# Reading a minibinder's interface with a Cro/CI family regulator

The starting design is a 65-residue minibinder that lays a short strand and two helices against its target, a prophage MuSo1 transcriptional regulator of the Cro/CI family from an unclassified Marinomonas.

Target sequence: MTLDSNSRDIAMYARGDSMEPTIYSGDSLVIDKTMSSVTSDGGIYVINYDGELFVQRVQKQFHGTVEITSDNKNYGDIVIPSSDLNTLRIIGRVVWSGHPMI

Starting design: SGVEPPKSPRDIKEMFELFEEQMRGTEAEIRQNFRIILSVAKENGGDLDEYRRKFRKALAKWRAQ

Folding the sequences together gives this model.
Amino acid sequence: MTLDSNSRDIAMYARGDSMEPTIYSGDSLVIDKTMSSVTSDGGIYVINYDGELFVQRVQKQFHGTVEITSDNKNYGDIVIPSSDLNTLRIIGRVVWSGHPMI
Amino acid sequence: SGVEPPKSPRDIKEMFELFEEQMRGTEAEIRQNFRIILSVAKENGGDLDEYRRKFRKALAKWRAQ
Repeated sequence: MTLDSNSRDIAMYARGDSMEPTIYSGDSLVIDKTMSSVTSDGGIYVINYDGELFVQRVQKQFHGTVEITSDNKNYGDIVIPSSDLNTLRIIGRVVWSGHPMI
Repeated sequence: SGVEPPKSPRDIKEMFELFEEQMRGTEAEIRQNFRIILSVAKENGGDLDEYRRKFRKALAKWRAQ
């Protein structure tokens, strides 16, 4: 299935553990796609990085670089210099998440 | 972490039910989050009047806390 950001990009499920303890696998995410610009304060975004979709913490840094971090500290961070930003598209900002209780 | 889209209108209903149970932030933020969920429901053939009715009830409950 090809993701169409205009038809399906507002709600997603998270898969994986890289954003624990903030977001767990299976969590519901509500995404505001009007918030597609990364700020220096950062936030949690759904991104398309090199053709794949991820939910990660994203922050704008000096010289137009972007840092992608995982809240799970078992994962490394990624720094994308401004020359490589064409591999990164910001789909939208996660504005709410929920963890199902069972 | 990866992401996967909802696959059915049932998934959207489940997401909305979870949202009702776990509303947080300011009332303005809650209303904006609901507008996003309603937009998703509209795109997936949902009963928008039912979503609005349920949201009004959930919001009243949240305000009372």

The binder's opening strand makes backbone hydrogen bonds with target Tyr13, Arg15 and Val55. Its first helix sets Met15 against target Ala11 and Tyr13, and Leu18 and Phe19 against target Trp96. The following loop reaches the backbone of target Ser97 and His99, and the second helix rests Ile36 and Ile37 on target Val30.

All structures and binding outcomes here are computed predictions, not measurements. Each mutant is made from, and compared with, the parent sequence, meaning the best design so far.

## 1. E4G

Problem: Binder Glu4, in the opening strand, pairs its backbone with target Tyr13 and forms a salt bridge with target Arg15. What happens without its side chain?

Solution: The predicted effect is strongly negative, and the mutant cannot be placed reliably on the target. Glycine removes the charge and loosens the backbone, and either could unsettle the strand.

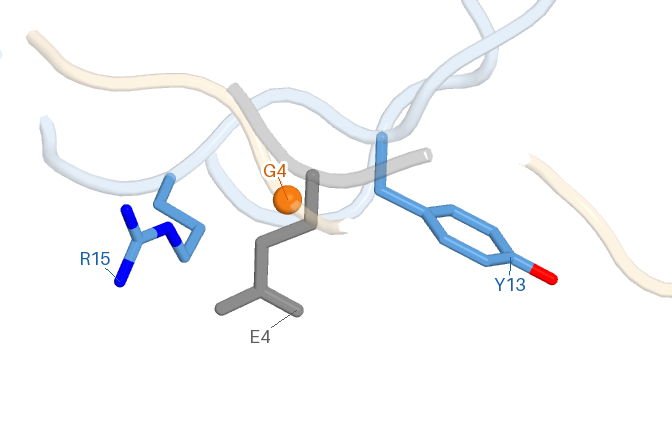
E4G beside target Tyr13 and Arg15, with the old side chain in gray, the new residue in orange and target residues in blue. The close-ups each come from a single predicted structure, whose polar contacts are dashed; a bond that most other predictions lack is treated as absent in the text.

## 2. R24N+E43N

Problem: Binder Arg24, in the loop, hydrogen-bonds to the backbone of target Ser97, while Glu43, in the second helix, grazes target Ser7. How does asparagine fare at both?

Solution: This mutant is predicted to bind far worse. Asn24 holds no lasting contact, and Asn43 bonds to the backbone of target Asp9. The lost loop bond may outweigh the new one, though the edits are not separated here.

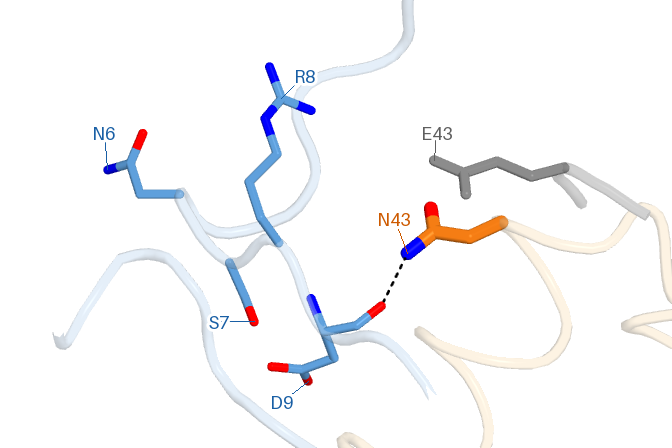
E43N with target Asn6, Ser7, Arg8 and Asp9.

## 3. E43I+N44D

Problem: In the binder's second helix, Glu43 only brushes target Ser7, and Asn44 has no regular partner on the target. What follows from editing both?

Solution: The pair is computed to be highly unfavorable, leaving no dependable bound arrangement. The sparse original contacts do not explain so large an effect.

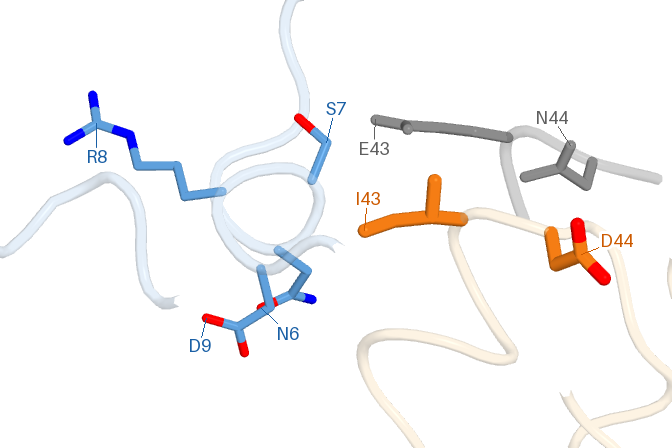
E43I+N44D near the target stretch from Asn6 to Asp9.

## 4. R24S

Problem: Binder Arg24 reaches the backbone of target Ser97. Can a small, polar serine do that job?

Solution: The edit is predicted to diminish binding. Ser24 just skims target Trp96, and the bond to Ser97 is gone. Serine can donate a hydrogen bond but is probably too short to span this gap.

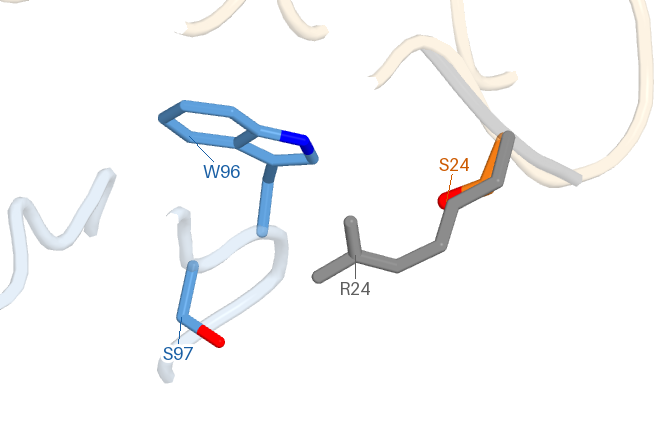
R24S with target Trp96 and Ser97.

## 5. Q22N

Problem: Binder Gln22, in the loop, bonds through its backbone to target Trp96 and through its side chain to the backbone of target His99. What if the side chain is one carbon shorter?

Solution: Predicted binding is much worse, with no trustworthy placement of the binder. Since asparagine keeps the amide group, reach or the loop's shape is the likely issue.

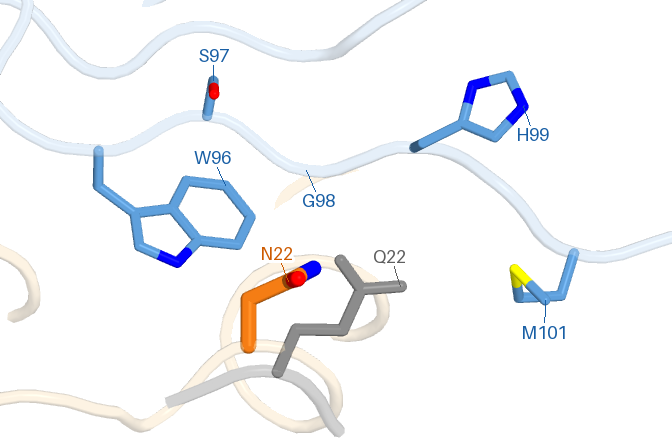
Q22N laid onto the parent sequence's pose, with target Trp96, Ser97, Gly98 and His99.

## 6. E4Q+D11Q

Problem: Binder Glu4 pairs with the charge of target Arg15, and Asp11, in the first helix, lies against target Tyr13. How do neutral glutamines compare?

Solution: Together they have a large negative predicted effect, and the bound position becomes uncertain. Glutamine cannot form a salt bridge, which is a plausible cause, but D11Q may contribute.

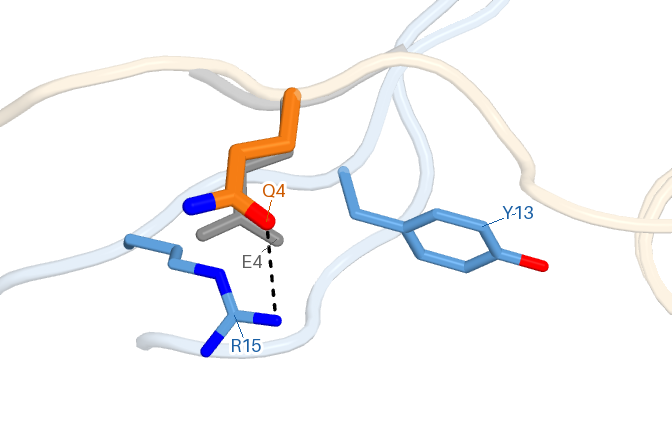
E4Q with target Tyr13 and Arg15.

## 7. S1V+R24H

Problem: Binder Ser1 starts the strand with hydrogen bonds to target Ser18 and Val55, while Arg24 bonds to target Ser97. What do valine and histidine bring?

Solution: The combination is computed to be unfavorable. Val1 keeps backbone bonds and nestles against target Gly16, Met19 and Val55, but has no hydroxyl for Ser18. His24 leans on target Trp96 without bonding to Ser97, and binder Val3 loses target Val46. The added packing apparently does not repay these losses.

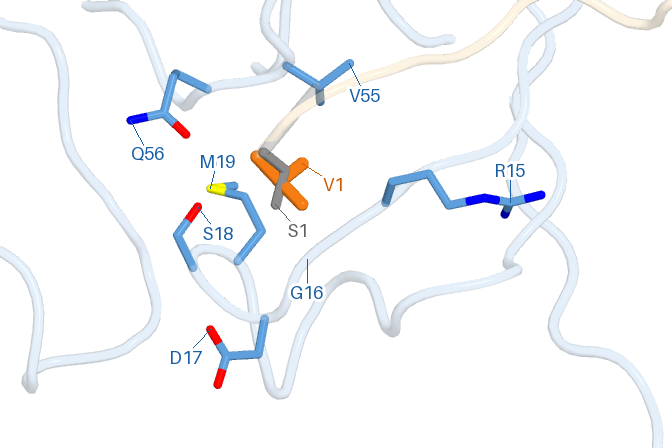
S1V among target Gly16, Ser18, Met19, Val55 and Gln56.

## 8. E4A+Q22L

Problem: The side chains of binder Glu4 and Gln22 engage target Arg15 and the backbone of target His99, respectively. What if both turn nonpolar?

Solution: The edits are predicted to diminish binding sharply, and no convincing complex emerges. Neither new side chain can make the old polar bond, so both may share responsibility.

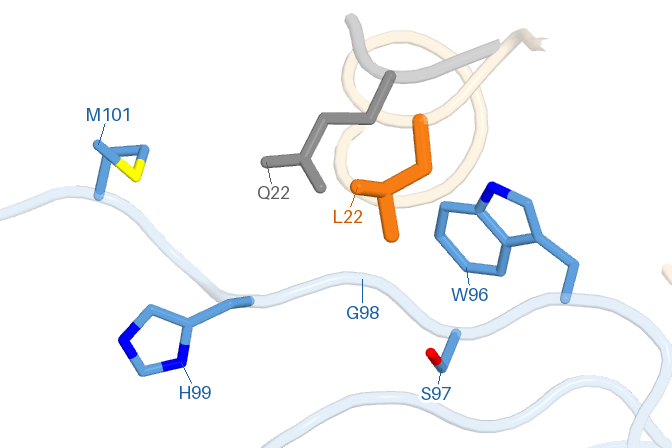
Q22L overlaid on the parent sequence's pose, near target Trp96, His99 and Met101.

## 9. I12L+N33T

Problem: Binder Ile12, in the first helix, makes no consistent target contact, and Asn33, in the second, lightly touches target Val30, Val95 and Trp96. What do leucine and threonine change?

Solution: This mutant is predicted to bind better and becomes the parent sequence, carrying both edits forward. Thr33 settles on target Val30 and Trp96, and Leu12 grazes target Ala11. Binder Gln32 gains a hydrogen bond to target Asp32, while binder Val40 leaves Ala11. Threonine's methyl group plausibly suits the nonpolar patch, although neither edit is tested alone.

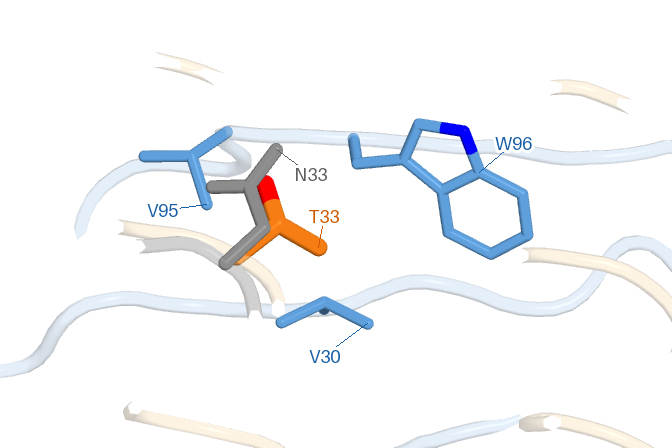
N33T with target Val30, Val95 and Trp96.

## 10. E43A

Problem: In the new parent sequence, binder Glu43 makes glancing contact with target Asp4 and Arg8. What does trimming it to alanine do?

Solution: The predicted effect is neutral, and the edit is not kept. Ala43 still brushes target Asp4, and the glutamate seems to add little at this edge.

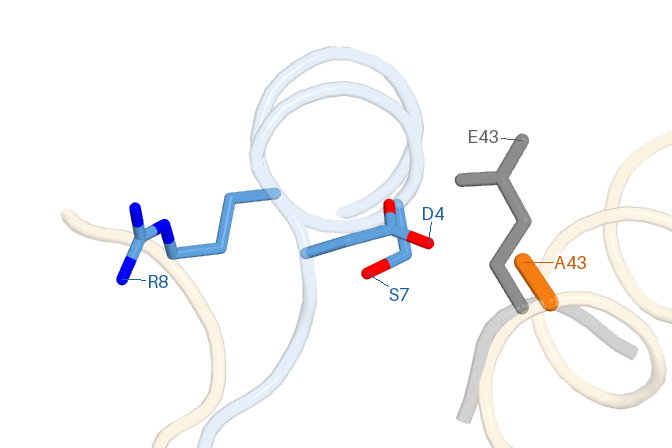
E43A near target Asp4, Ser7 and Arg8.

## 11. L18K+R24K

Problem: Binder Leu18 sits against target Trp96, Gly98, His99 and Pro100, and Arg24 now bonds to both backbone and side chain of target Ser97. How do lysines serve?

Solution: They are computed to be very unfavorable. Lys18 bonds to target Ser28 and keeps His99 and Pro100, but leaves Trp96 and Gly98. Lys24 rests on Trp96 and retains the bond to Ser97's backbone only. Other contacts shift too, but putting a charge where leucine covered a nonpolar surface is a likely cost.

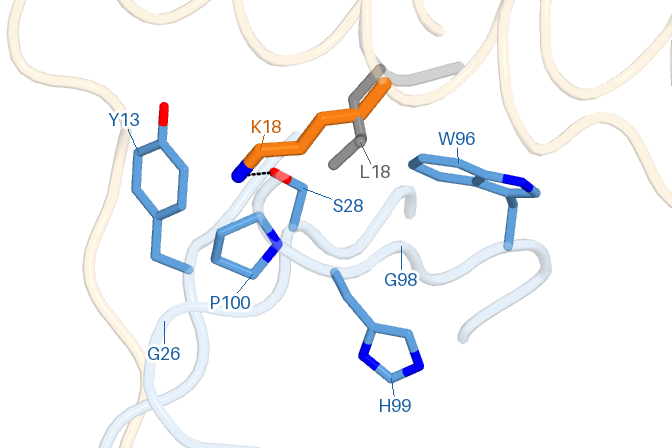
L18K with target Ser28, Trp96, Gly98, His99 and Pro100.

## 12. R24L+T33M

Problem: Binder Arg24 bonds to target Ser97, and Thr33 fits against target Val30 and Trp96. What comes of making both more hydrophobic?

Solution: Computed binding falls steeply, and the binder's position is unresolved. Leucine's side chain cannot hydrogen-bond, and methionine may be too long for threonine's place; either could be responsible.

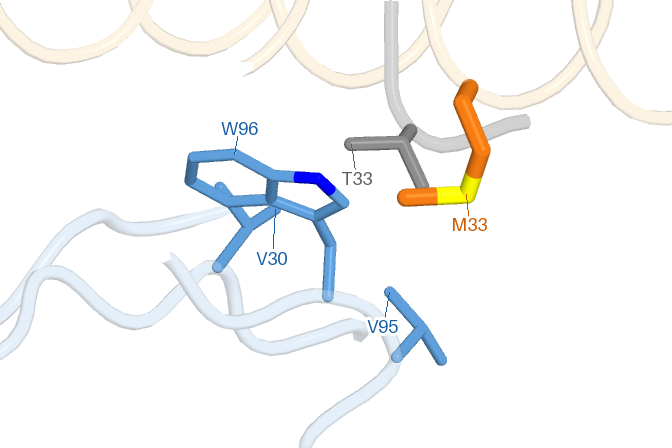
T33M with target Val30, Val95 and Trp96.

## 13. M15D

Problem: Binder Met15, in the first helix, lies across target Met12, Tyr13 and Ser28. How does aspartate behave there?

Solution: The edit is predicted to diminish binding greatly. Asp15 bonds to target Ser28 but gives up methionine's packing. Binder Arg10 picks up target Tyr13 and Ser28, while binder Pro6, Asp11 and Ile36 each lose packing. The new hydrogen bonds probably cannot offset a short, charged group in a largely nonpolar site.

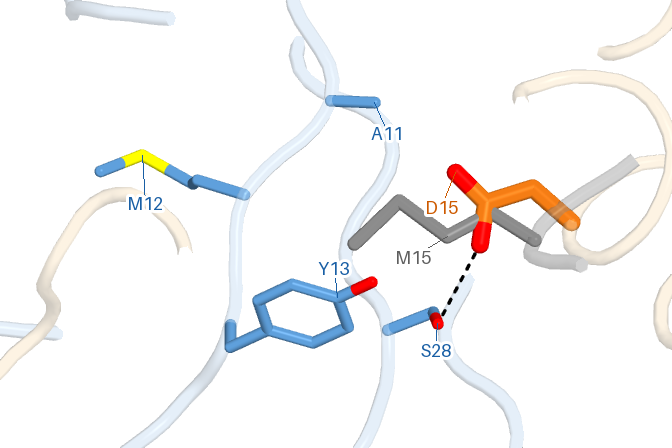
M15D with target Ala11, Met12, Tyr13 and Ser28.

## 14. L12A+E21M

Problem: In the binder's first helix, Leu12 only just reaches target Ala11, and Glu21 has no persistent target contact. What do alanine and methionine do here?

Solution: The mutant is predicted to bind far worse and cannot be positioned with confidence. Target contacts do not account for this, though Leu12 might support the binder's own fold.

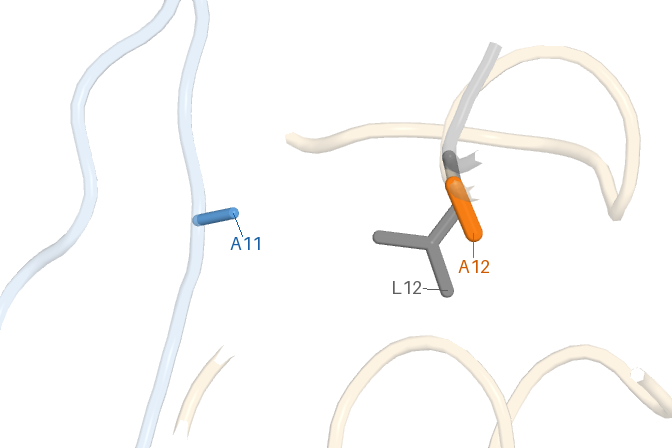
L12A beside target Ala11.

## 15. E43P

Problem: Binder Glu43, late in the second helix, skims target Asp4 and Arg8. What happens with proline's rigid ring?

Solution: Predicted binding is essentially unchanged, and the parent sequence stays. Pro43 lightly touches target Ser7. Proline often disrupts helices, so its tolerance suggests that little depends on this spot.

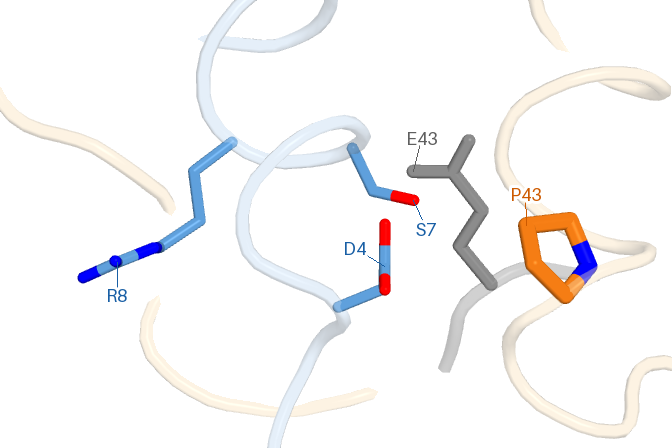
E43P near target Asp4, Ser7 and Arg8.

## 16. Q32D

Problem: Binder Gln32, in the second helix, hydrogen-bonds to target Asp32. How does swapping its amide for a shorter acid play out?

Solution: The predicted effect is negative. The binder's new aspartate keeps no stable contact, probably because it lacks a hydrogen bond donor and faces a like charge.

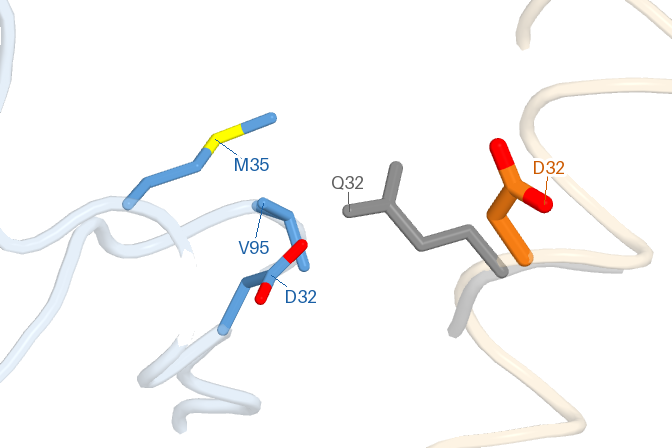
Q32D with target Asp32, Met35 and Val95.

## 17. D11S+F19L

Problem: Binder Asp11 and Phe19 lean on the rings of target Tyr13 and Trp96, respectively. What if both shrink?

Solution: The pair is computed to be strongly unfavorable, with no reliable pose to inspect. Reduced cover of those rings is a reasonable guess, but each edit's share is unknown.

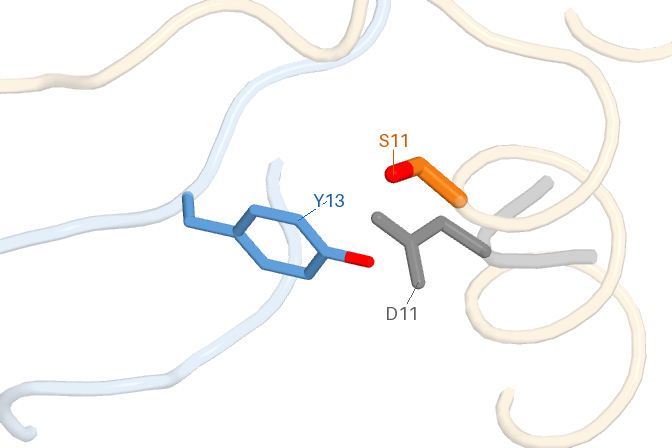
D11S beside target Tyr13.

## 18. E4D

Problem: Binder Glu4 has its backbone bond to target Tyr13 and its salt bridge to target Arg15. What does a shorter acid do?

Solution: This mutant is predicted to bind about as well as the parent sequence and is not adopted. Asp4 preserves both interactions, and binder Ile36 gains target Asp9. As every mutant with a neutral residue here fares badly, charge appears to matter more than length.

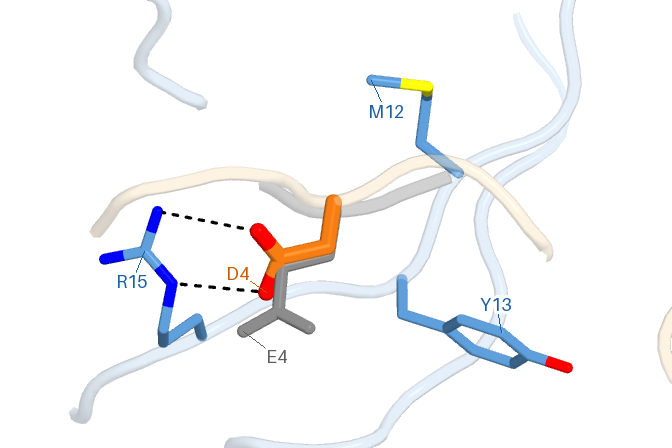
E4D with target Met12, Tyr13 and Arg15.

## 19. P6V

Problem: Binder Pro6, in the loop just past the strand, rests on target Ala11. What does valine do in its place?

Solution: The edit is predicted to boost binding and is kept. Val6 forms a backbone-to-backbone hydrogen bond with target Ala11 and lies against Ala11, Met12 and Tyr13. Binder Ile36 gains target Asp9, while binder Met15 loses target Met12. Valine has the backbone NH that proline lacks, which likely lets the strand pairing run further.

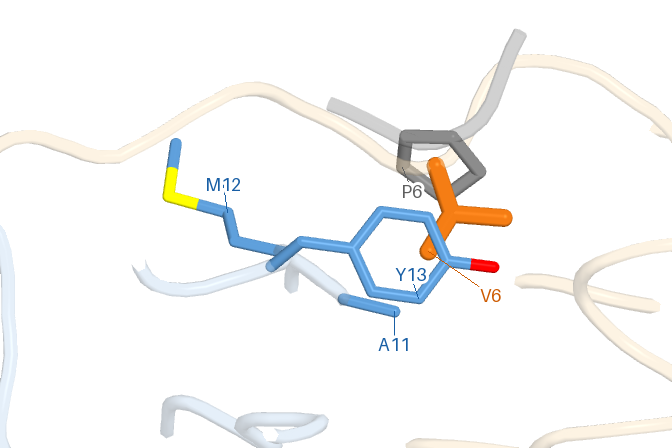
P6V with target Ala11, Met12 and Tyr13.

## What this target wants from a binder

The best design is mutant 19, carrying P6V+I12L+N33T. It is predicted to bind far better than the starting design, and its interface is modelled with confidence.

Final design: SGVEPVKSPRDLKEMFELFEEQMRGTEAEIRQTFRIILSVAKENGGDLDEYRRKFRKALAKWRAQ

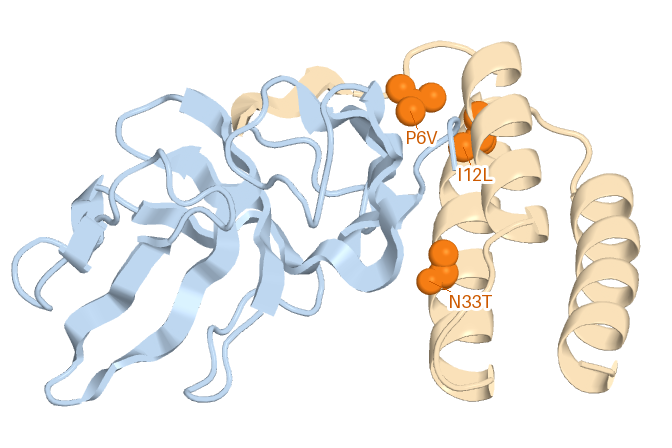
The final complex, with the target pale blue, the binder pale orange and the side chains changed by P6V+I12L+N33T as orange spheres.

The predictions favor a binder strand that pairs with the backbone of target Ala11, Tyr13 and Arg15. Along it, they favor an acid at binder position 4, facing Arg15, and valine over proline at position 6.

In the helices, they favor nonpolar cover: binder Met15 over target Tyr13, Leu18 and Phe19 on target Trp96, and Thr33, introduced together with Leu12, on target Val30 and Trp96. Binder Val3, Ile36 and Ile37 also supply packing, though no mutant edits them. Around these surfaces, long hydrogen bond donors are preferred, with binder Gln22, Arg24 and Gln32 reaching target His99, Ser97 and Asp32, respectively. Binder position 43 accepts alanine or proline without gain.

The predictions argue against shortening those donors, removing the charge at position 4 or placing an acid at position 15. On the weaker evidence of paired edits, they also discourage a charge at position 18 and smaller side chains at positions 12 and 19.